# Antibody side chains at the surface of a HicB antitoxin

The surface covered here is a lysine- and arginine-rich patch of helices and connecting loops on a type II toxin-antitoxin system HicB family antitoxin from Alphaproteobacteria. The binder is an antibody Fv. All structures and outcomes come from calculation, and none has been measured in an experiment.

Target sequence: MIKYRVKLEPDDNDTVLVTAPDFPGVITFGDTREEALHHAVGAFREMIAAKIHNKEPIPAPSKIKKGEPFIVLPLQTEMKVRLYQSMMDKGVRKAELARRMKLHRQEVERILDFHQSTSLNKIESAFAALGQSLQIEVTETV

Starting Fv: VH: QVQLVQSGAEVKKPGASVKVSCKASGYKFTDDFMHWVRQAPGQGLEWMGEIYTPTGKTNYNEKFKSRVTMTRDTSTSTVYMELSSLRSEDTAVYYCAREDEDKGLDLWGQGTTVTVSS VL: DIQMTQSPSSLSASVGDRVTITCRASQGIDSFLAWYQQKPGKAPKLLIYSASSLQTGVPSRFSGSGSGTDFTFTISSLQPEDIATYYCQQFYSLPFTFGQGTKLEIK

This is the structural model for those sequences.
């Protein structure tokens, strides 16, 4: 589970501004707190995709203080981030992943695309092709 | 300016070794694979191997695997290719080239001529 | 090893002609193919990647097509500066083999 703390501030036009102390450039807003947080998830996904495209490190989240607002990356976004990082760490190309999975180039591109939905079976198969397995943990919401 | 600058021409005797350097500048060196490609006089391009600059992991063409060593020094942004037990057929121009995320070799060094003669 | 076979090995054409070079892989390589131009005495230069994508700064008269085993490189209107040897290279599996080259001359 990847969590990023955020700051929510009222705006002059009755909107809620969201910024991300740990991730410069994540800025968005909404008409309500809930809408602003929802937009923030999308903003994080776009900025993560940009960092990966530019071959820049993804900023690590800092510890979240009690009561501090935050967003949680969707599991599919987190799994794609971790998949990409594992490929980089192991020096495994998209071509090699495609060959190991017996998939065409375009399908590997879809698996790694943050705007595309990928089945859990395909994500598990991609990690297995890297010699890795996924474990899940279900925790109570506080 | 983005460039790869290689060490100068070498003349060697059979059985000797040669070590060619390739210095990167103008971009983030620990970014992707660096390749070595050679071209014998009047001949085509021959892929020798590669090094993954973030980790130093190498993959060699089996033809050269027993005689080639590729290394990198991240502090100087330099890759090296060493070829041992030289033969006359190793006379060639040796290129380093940067890969752009398995799309191809988008940046090439100027080439290093290695002449092996008795 | 995947063998890459180019055809023709050499050709002569006039300025303004449409030039076509083919490259065949000994097994399927999807679209993991690049095309290079090498002028005499110079290092190769990347023109086309992913079989059909034009590298930044490359004139639009150059193009590529194909997937699987059969690939085509085209110069739509040959220019005097296009005298060179052209190579394909597969990026599907190690070792990343080149075609034998096609020498292009201007008449």
């Amino acid at each position: 589970m990847i969590k990023y703390r955020v700051k929510l501030e009222p705006d002059d036009n009755d909107t809620v501004l969201v910024t991300a102390p740990d991730f410069p450039g994540v800025i968005t807003f909404g008409d309500t707190r809930e809408e602003a947080l929802h937009h923030a998830v999308g903003a994080f996904r776009e900025m993560i995709a940009a960092k990966i495209h530019n071959k820049e490190p993804i900023p690590a989240p800092s510890k979240i203080k009690k009561g501090e607002p935050f967003i949680v990356l969707p599991l599919q976004t987190e799994m794609k981030v971790r998949l990409y990082q594992s490929m980089m760490d192991k020096g495994v190309r998209k071509a090699e992943l495609a060959r190991r999975m017996k998939l065409h180039r375009q399908e590997v591109e879809r698996i790694l695309d943050f705007h595309q939905s990928t089945s859990l079976n395909k994500i598990e198969s991609a990690f297995a092709a890297l010699g890795q397995s996924l474990q899940i943990e279900v925790t109570e919401t506080v | 300016q983005v460039q790869l600058v290689q060490s100068g021409a070498e003349v060697k005797k059979p059985g000797a070794s040669v070590k060619v350097s390739c210095k990167a500048s103008g971009y983030k060196f620990t970014d992707d694979f660096m390749h070595w490609v050679r071209q014998a006089p009047g001949q085509g391009l021959e892929w020798m191997g590669e090094i993954y600059t973030p980790t130093g992991k190498t993959n060699y063409n089996e033809k050269f695997k027993s005689r080639v060593t590729m290394t990198r020094d991240t502090s100087t942004s330099t890759v090296y290719m060493e070829l041992s037990s030289l033969r006359s057929e190793d006379t060639a121009v040796y290129y380093c080239a940067r890969e752009d995320e398995d799309k191809g070799l988008d940046l090439w060094g100027q080439g290093t001529t290695v002449t092996v003669s008795s | 090893d995947i063998q890459m076979t180019q055809s023709p090995s050499s050709l002569s054409a006039s300025v303004g002609d449409r030039v076509t070079i083919t490259c065949r892989a000994s097994q399927g390589i999807d679209s993991f193919l690049a095309w290079y131009q090498q002028k005499p005495g110079k290092a190769p230069k990347l023109l086309i990647y992913s079989a059909s994508s034009l590298q930044t700064g490359v004139p639009s008269r150059f193009s590529g097509s194909g997937s699987g085993t059969d690939f085509t490189f085209t110069i739509s209107s040959l220019q005097p500066e296009d005298i060179a040897t052209y190579y394909c290279q597969q990026f599907y599996s190690l070792p990343f083999t080149f075609g034998q080259g096609t020498k292009l001359e201007i008449k």

Numbering is sequential along each chain and follows no antibody scheme. Binder residues are marked heavy-chain or light-chain, and unmarked residues belong to the target. Each design makes two replacements in the current lead, initially the starting Fv, and is compared with it.

## The Gly91–Arg93 loop and the Arg105 flank

Design 1, heavy-chain F33S/light-chain S50D, is a far poorer predicted binder. In the current lead, heavy-chain Phe33 in CDR-H1 rests against Gly91 and Arg93, and light-chain Ser50 in CDR-L2 hydrogen-bonds to Arg105. The variant cannot be placed reliably, so its contacts are unknown. Serine probably leaves empty the space where the ring covered the target loop.

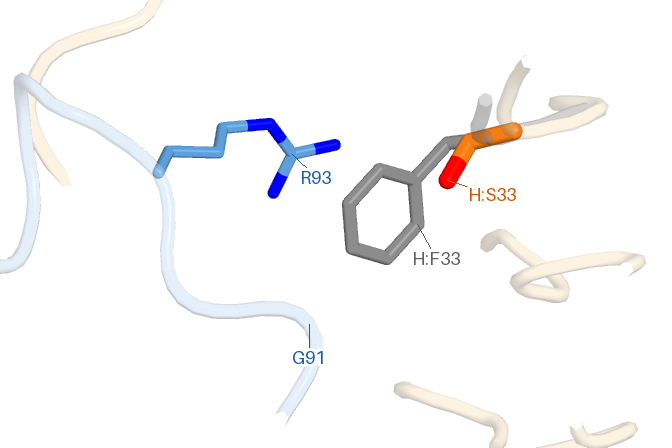
Heavy-chain F33S is overlaid on the earlier pose beside Gly91 and Arg93, with the old side chain gray, the new one orange and target residues blue. Each close-up shows one of several predicted models, with close polar atoms joined by dashes; the discussion ignores those that don't recur across predictions.

With heavy-chain Y52I/light-chain Y92Q, predicted binding is much weaker. Heavy-chain Tyr52 in CDR-H2 lies against Met88 and Gly91 and hydrogen-bonds to the Met88 backbone, while light-chain Tyr92 in CDR-L3 leans on Arg99. No dependable pose emerges. Isoleucine has no hydroxyl and glutamine no aromatic face, so either loss could be responsible.

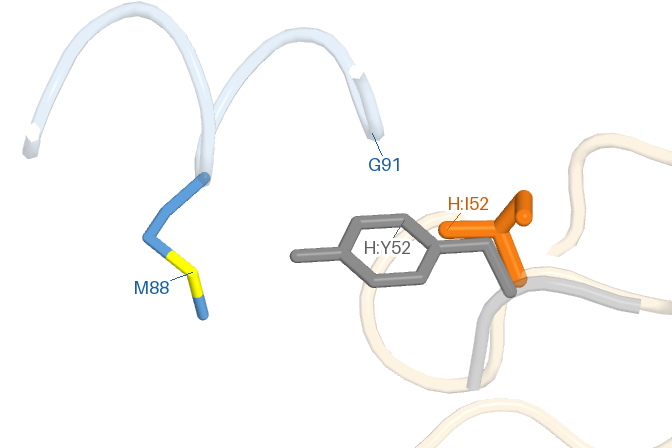
Heavy-chain Y52I is overlaid on the earlier pose near Met88 and Gly91.

Heavy-chain K57R/light-chain D30W is strongly disfavored by the calculation. Heavy-chain Lys57 only grazes Lys90, whereas light-chain Asp30 in CDR-L1 hydrogen-bonds to the Arg105 backbone. The new pose is uncertain. Giving up that bond and a negative charge on a basic surface is the likelier cause, since lysine to arginine is a mild change.

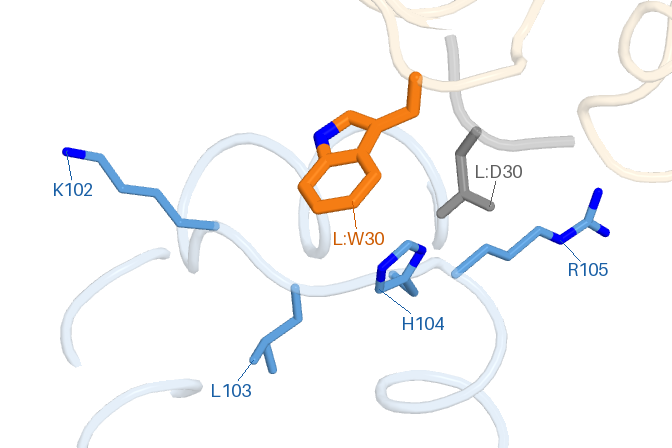
Light-chain D30W is shown with Lys102, Leu103, His104 and Arg105.

Light-chain F32W/S50G leaves predicted binding about the same, and is not kept. Light-chain Phe32 touches Ala95 and Arg105, and the larger tryptophan also reaches Lys94 and Ala98. Light-chain Gly50 loses the serine's hydrogen bond to Arg105. Elsewhere, light-chain Asp30 gains a bond to His104, but heavy-chain Asp102 leaves Arg93 and the Lys94 backbone and approaches the like-charged Glu109. Gains and losses may cancel.

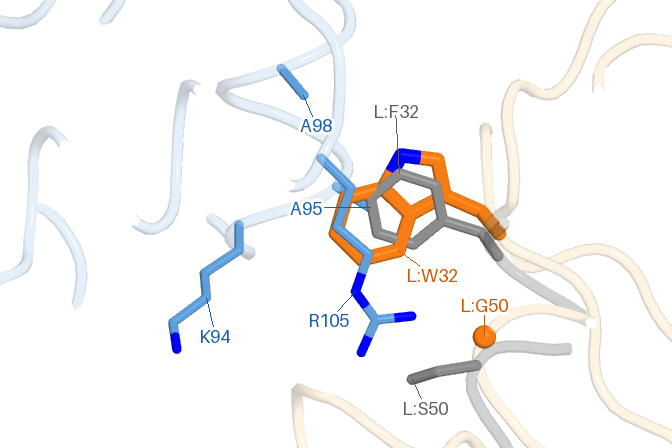
Light-chain F32W/S50G is shown with Lys94, Ala95, Ala98 and Arg105.

Design 5, heavy-chain F33S/K103T, is predicted to diminish binding sharply. Heavy-chain Lys103 in CDR-H3 has no stable contact to lose, while serine again removes the ring from Gly91 and Arg93. The pose is unresolved, but a second large drop with a different partner points toward heavy-chain Phe33.

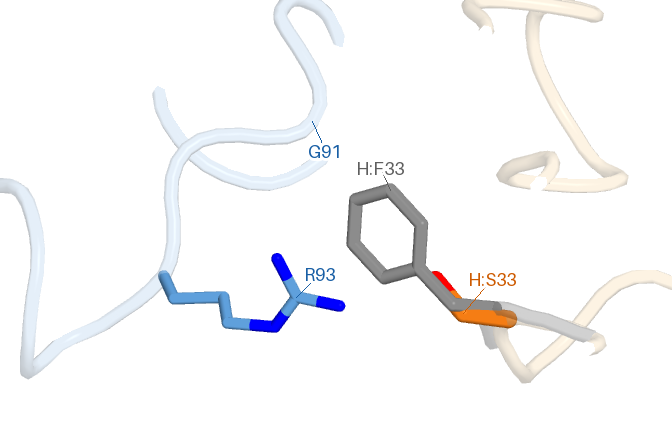
Heavy-chain F33S is laid onto the earlier pose with Gly91 and Arg93.

Light-chain F32R/F91L is expected to be a much weaker binder. Light-chain Phe32 lies against Ala95 and Arg105, and light-chain Phe91 just brushes Ala95. The variant has no trustworthy pose. Arginine would put a positive charge beside Arg105, where both aromatic residues tried are accommodated, although leucine could also disturb the packing of CDR-L3.

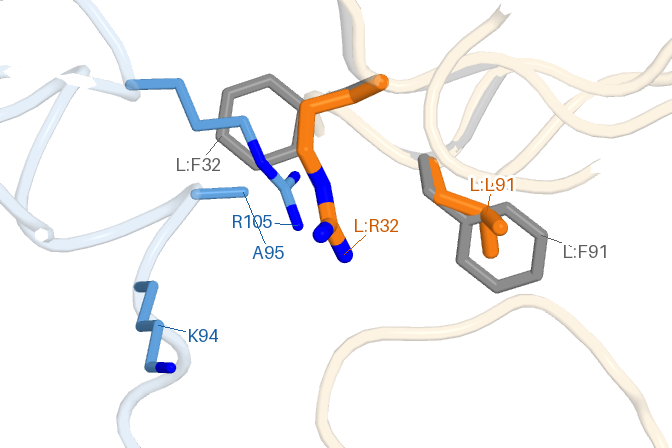
Light-chain F32R/F91L is overlaid on the earlier pose near Lys94, Ala95 and Arg105.

## The heavy-chain loops, Pro57 and Met88

Design 7, heavy-chain D31F/K103E, is predicted to boost binding and becomes the current lead. Heavy-chain Asp31 in CDR-H1 scarcely reaches Lys55 and Met88, whereas phenylalanine settles against Pro57 and Met88, nonpolar side chains that suit a ring. Heavy-chain Glu103 forms a salt bridge with Arg105 where lysine had no steady partner, though it also sits near Glu109. The gain comes despite lost salt bridges from heavy-chain Asp100 to Lys55 and heavy-chain Glu101 to Lys94, and either replacement could account for it.

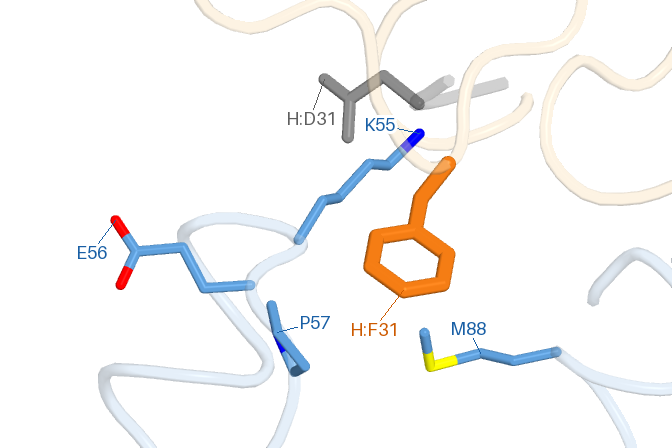
Heavy-chain D31F is shown with Lys55, Glu56, Pro57 and Met88.

For heavy-chain F33H/light-chain D30G, predicted binding is far weaker. Histidine puts a smaller, more polar ring where phenylalanine covered Gly91 and Arg93. Glycine removes the light-chain side chain that lay against Arg105 and bonded to its backbone. No reliable pose is found, and because both positions have featured in earlier large drops, neither can be singled out.

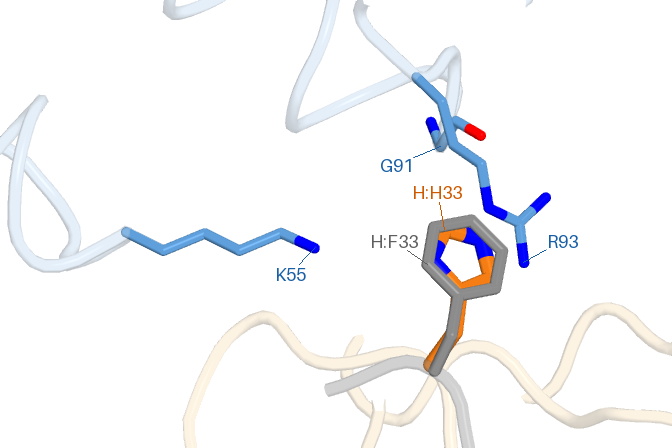
Heavy-chain F33H is shown with Lys55, Gly91 and Arg93.

Heavy-chain P54R/D102F is a better predicted binder and is carried forward as the current lead. Heavy-chain Pro54 in CDR-H2 has no lasting contact, but arginine reaches Asp89, lying against it and forming a salt bridge. In CDR-H3, heavy-chain Asp102 touched Arg93, and the phenylalanine meets His53 instead. New backbone hydrogen bonds also link heavy-chain Asp100 to Lys55 and heavy-chain Glu103 to Lys94. The charge pair and the ring contact are both plausible contributors.

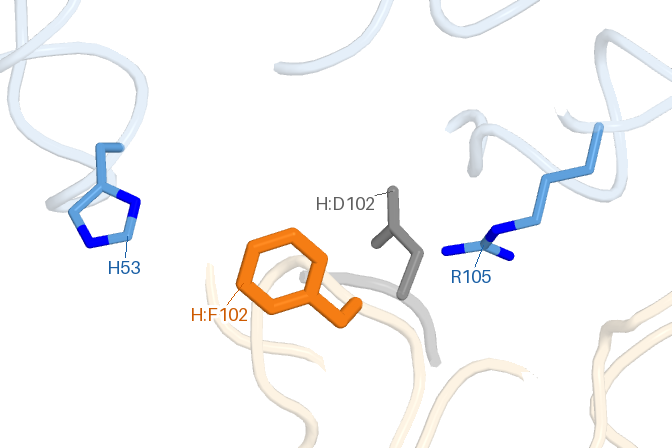
Heavy-chain D102F is shown near His53 and Arg105, with the old binder laid onto the new pose.

## The Lys55–Pro57 loop and Arg99

Design 10, heavy-chain F31I/light-chain S93G, is disfavored by the calculation. In the current lead, heavy-chain Phe31 spans Lys55, Glu56, Pro57 and Met88. Isoleucine keeps Lys55 and Met88 but loses the others, and light-chain Gly93 gives up the serine's contact with Arg99. Heavy-chain Lys28 now meets Pro57, heavy-chain Asp32 pairs with Lys55 and heavy-chain Arg54 touches Met88, apparently without making up for the smaller side chains.

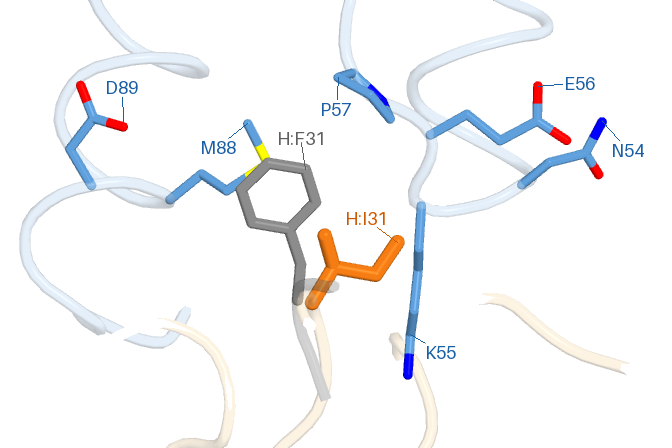
Heavy-chain F31I is shown with Asn54, Lys55, Glu56, Pro57, Met88 and Asp89.

Heavy-chain T55N/light-chain S93D makes no appreciable difference to predicted binding, so the current lead stands. Heavy-chain Asn55, like the threonine, stays at the fringe near Asp89, and also grazes Lys90. Light-chain Asp93 keeps the serine's contact with Arg99 and adds a salt bridge, but lies close to Glu96. That repulsion, and the lost bond from heavy-chain Asp100 to Lys55, may offset the new pair.

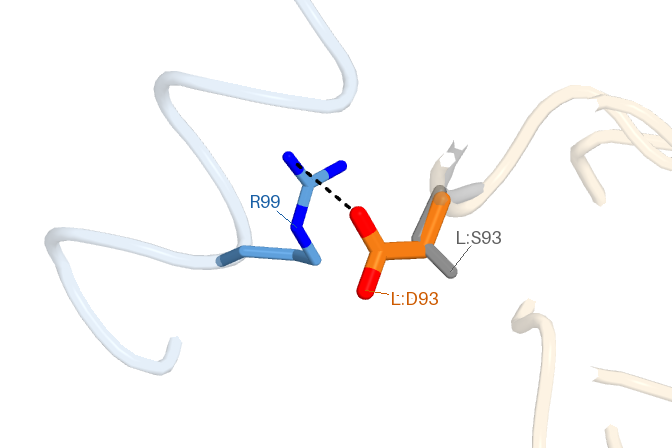
Light-chain S93D is shown with Arg99.

Heavy-chain F31W/light-chain F96Y is a poorer predicted binder. Tryptophan retains Pro57 and Met88 but loses Lys55 and Glu56, so the larger ring reaches less of the loop. In CDR-L3, light-chain Tyr96 hydrogen-bonds to Arg93 where phenylalanine rested against it, and heavy-chain Phe102 separates from His53. The added bond seems not to repay the lost packing, though the two replacements cannot be separated.

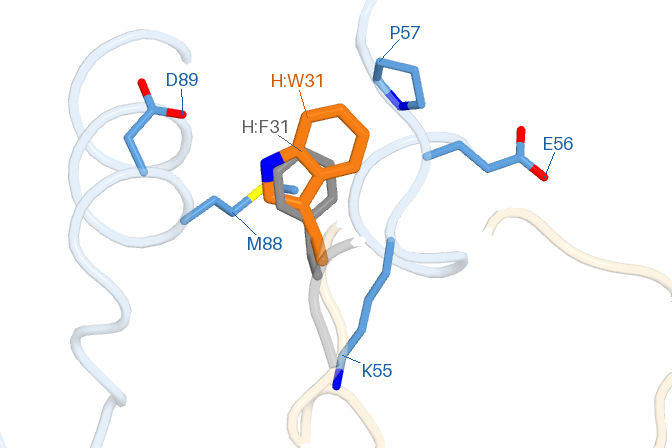
Heavy-chain F31W is shown with Lys55, Glu56, Pro57, Met88 and Asp89.

## Partners of Arg93, Arg99 and Arg105

Design 13, heavy-chain F33H/E50K, is expected to be a far weaker binder. Heavy-chain Glu50 in CDR-H2 forms a salt bridge with Arg93, the same arginine that heavy-chain Phe33 covers along with Gly91. The variant's placement is uncertain, but lysine would turn attraction into repulsion just as histidine alters the neighboring ring.

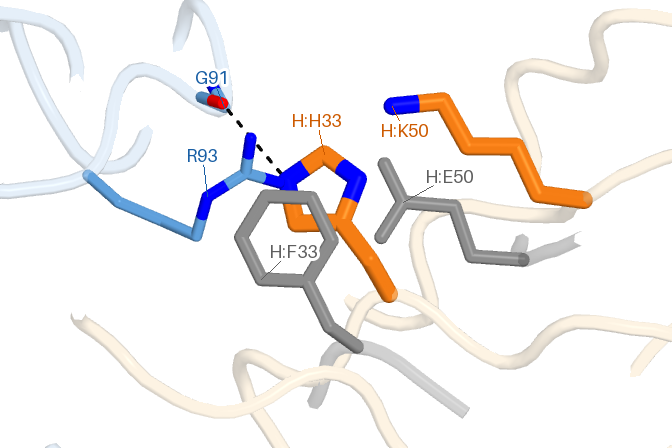
Heavy-chain F33H/E50K is shown with Gly91 and Arg93.

The calculation strongly disfavors heavy-chain F33L/light-chain Y92R. Leucine is nonpolar but lacks the flat face that phenylalanine presents to Gly91 and Arg93. Arginine replaces the light-chain ring on Arg99 with a like charge. No credible pose results, so both explanations remain inferences.

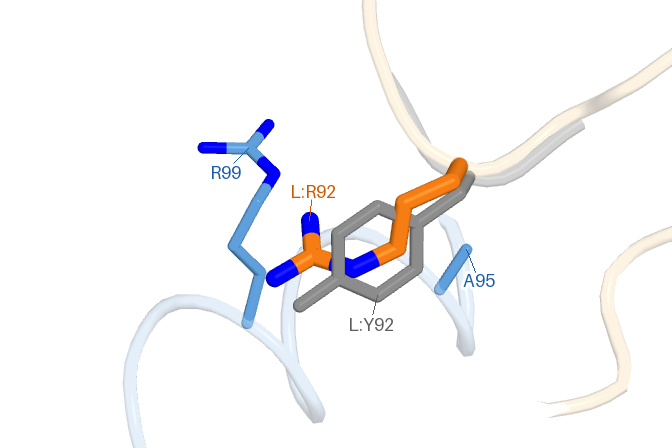
Light-chain Y92R is overlaid on the earlier pose near Ala95 and Arg99.

With heavy-chain E50Q/E103D, predicted binding is weaker. Heavy-chain Gln50 still hydrogen-bonds to Arg93 but cannot form the salt bridge. Heavy-chain Asp103 keeps the salt bridge with Arg105, yet loses the glutamate's bonds to the Lys94 and Ala95 backbone, probably because it is shorter. The bond from heavy-chain Asp100 to Lys55 also disappears. Charge at one position and reach at the other may both matter.

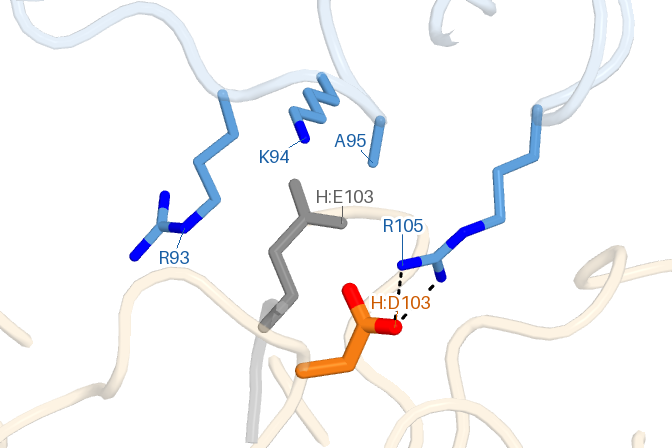
Heavy-chain E103D is shown with Arg93, Lys94, Ala95 and Arg105.

Light-chain S31Q/Y92D is predicted to diminish binding. Light-chain Ser31 skims Arg105, and glutamine merely skims Gln106 instead. Light-chain Asp92 hardly reaches Arg99 despite its opposite charge, suggesting that the tyrosine's size and flat face are more useful here. Light-chain Asp30 gains a bond to His104, but heavy-chain Phe102 loses His53, and both heavy-chain Glu103 and light-chain Phe32 lose contact with Lys94.

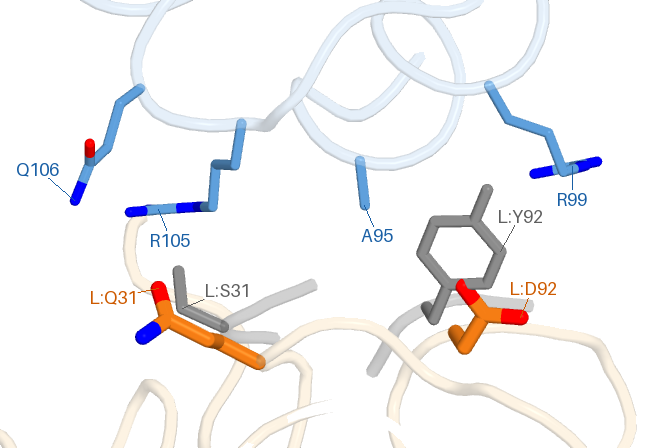
Light-chain S31Q/Y92D is shown with Ala95, Arg99, Arg105 and Gln106.

## CDR-H3 and His53

Design 17, heavy-chain F29L/E101W, is expected to be a stronger binder and becomes the current lead. Neither residue at heavy-chain position 29 makes steady contact with the target. Heavy-chain Glu101 touches and hydrogen-bonds to His53, whereas tryptophan nestles among Ile52, His53, Lys55, Tyr84, Met88, Lys94 and Leu112 and makes a backbone hydrogen bond to Lys94. Filling this largely nonpolar pocket probably explains the gain, although an indirect effect of the leucine is not excluded.

Nearby, heavy-chain Phe31 gains a backbone bond to Lys55, heavy-chain Glu103 settles against Lys94, and light-chain Ser31 bonds to Arg105. Heavy-chain Glu103 loses its salt bridge with Arg105, heavy-chain Asp100 its bond to Lys55, and heavy-chain Glu99 its packing against Arg93, though its salt bridge there remains.

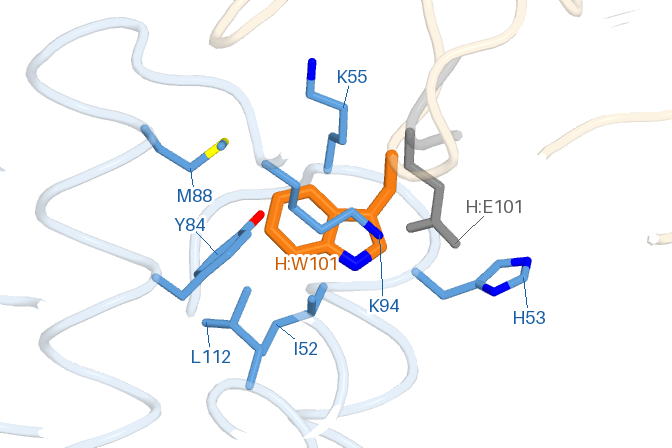
Heavy-chain E101W is shown with Ile52, His53, Lys55, Tyr84, Met88, Lys94 and Leu112.

## The interface as a whole

The best design overall is design 17, which carries heavy-chain F29L/D31F/P54R/E101W/D102F/K103E and the original light chain. Its interface is modelled with confidence, and its predicted binding is far stronger than that of the starting Fv.

Final Fv: VH: QVQLVQSGAEVKKPGASVKVSCKASGYKLTFDFMHWVRQAPGQGLEWMGEIYTRTGKTNYNEKFKSRVTMTRDTSTSTVYMELSSLRSEDTAVYYCAREDWFEGLDLWGQGTTVTVSS VL: DIQMTQSPSSLSASVGDRVTITCRASQGIDSFLAWYQQKPGKAPKLLIYSASSLQTGVPSRFSGSGSGTDFTFTISSLQPEDIATYYCQQFYSLPFTFGQGTKLEIK

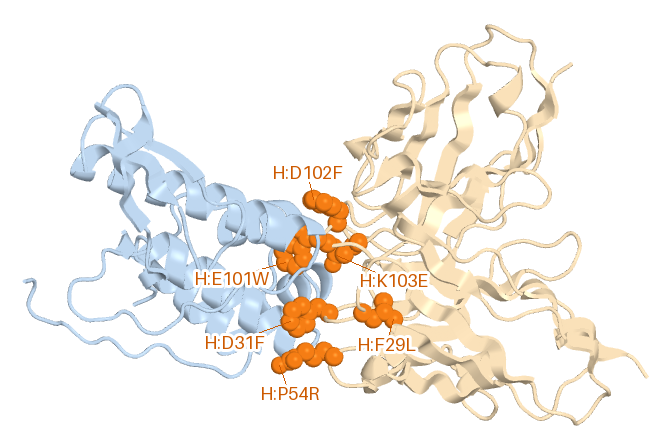
The final complex is shown with the target pale blue, the binder pale orange and side chains that differ from the start as orange spheres.

Because replacements come in pairs, preferences at single positions are inferred. The predictions favor surrounding Arg93 with rings and acids: heavy-chain Phe33, Glu50 and Glu99, and light-chain Phe96. Beside them, heavy-chain Tyr52 covers Met88 and Gly91. On the light-chain flank, they favor an aromatic residue at position 32 against Ala95 and Arg105, tyrosine at 92 against Arg99, and aspartate at 30 by the Arg105 backbone.

The predicted gains accompany heavy-chain aromatic residues that replace acids: tryptophan at 101 in the pocket lined by Ile52, Tyr84, Met88 and Leu112, phenylalanine at 31 on Pro57 and Met88, and phenylalanine at 102 on His53. They also accompany charges with specific partners, namely heavy-chain Arg54 at Asp89 and heavy-chain Glu103 reaching the Lys94 and Ala95 backbone.

The predictions disfavor designs that replace heavy-chain Phe33 with serine, histidine or leucine, remove light-chain Asp30 or Tyr92, or set positive charges against Arg93, Arg99 or Arg105. Designs with isoleucine or tryptophan at heavy-chain position 31 also fall behind the one with phenylalanine. A basic target surface does not reward every acid, and the calculation favors side chains whose shape and reach match the local site.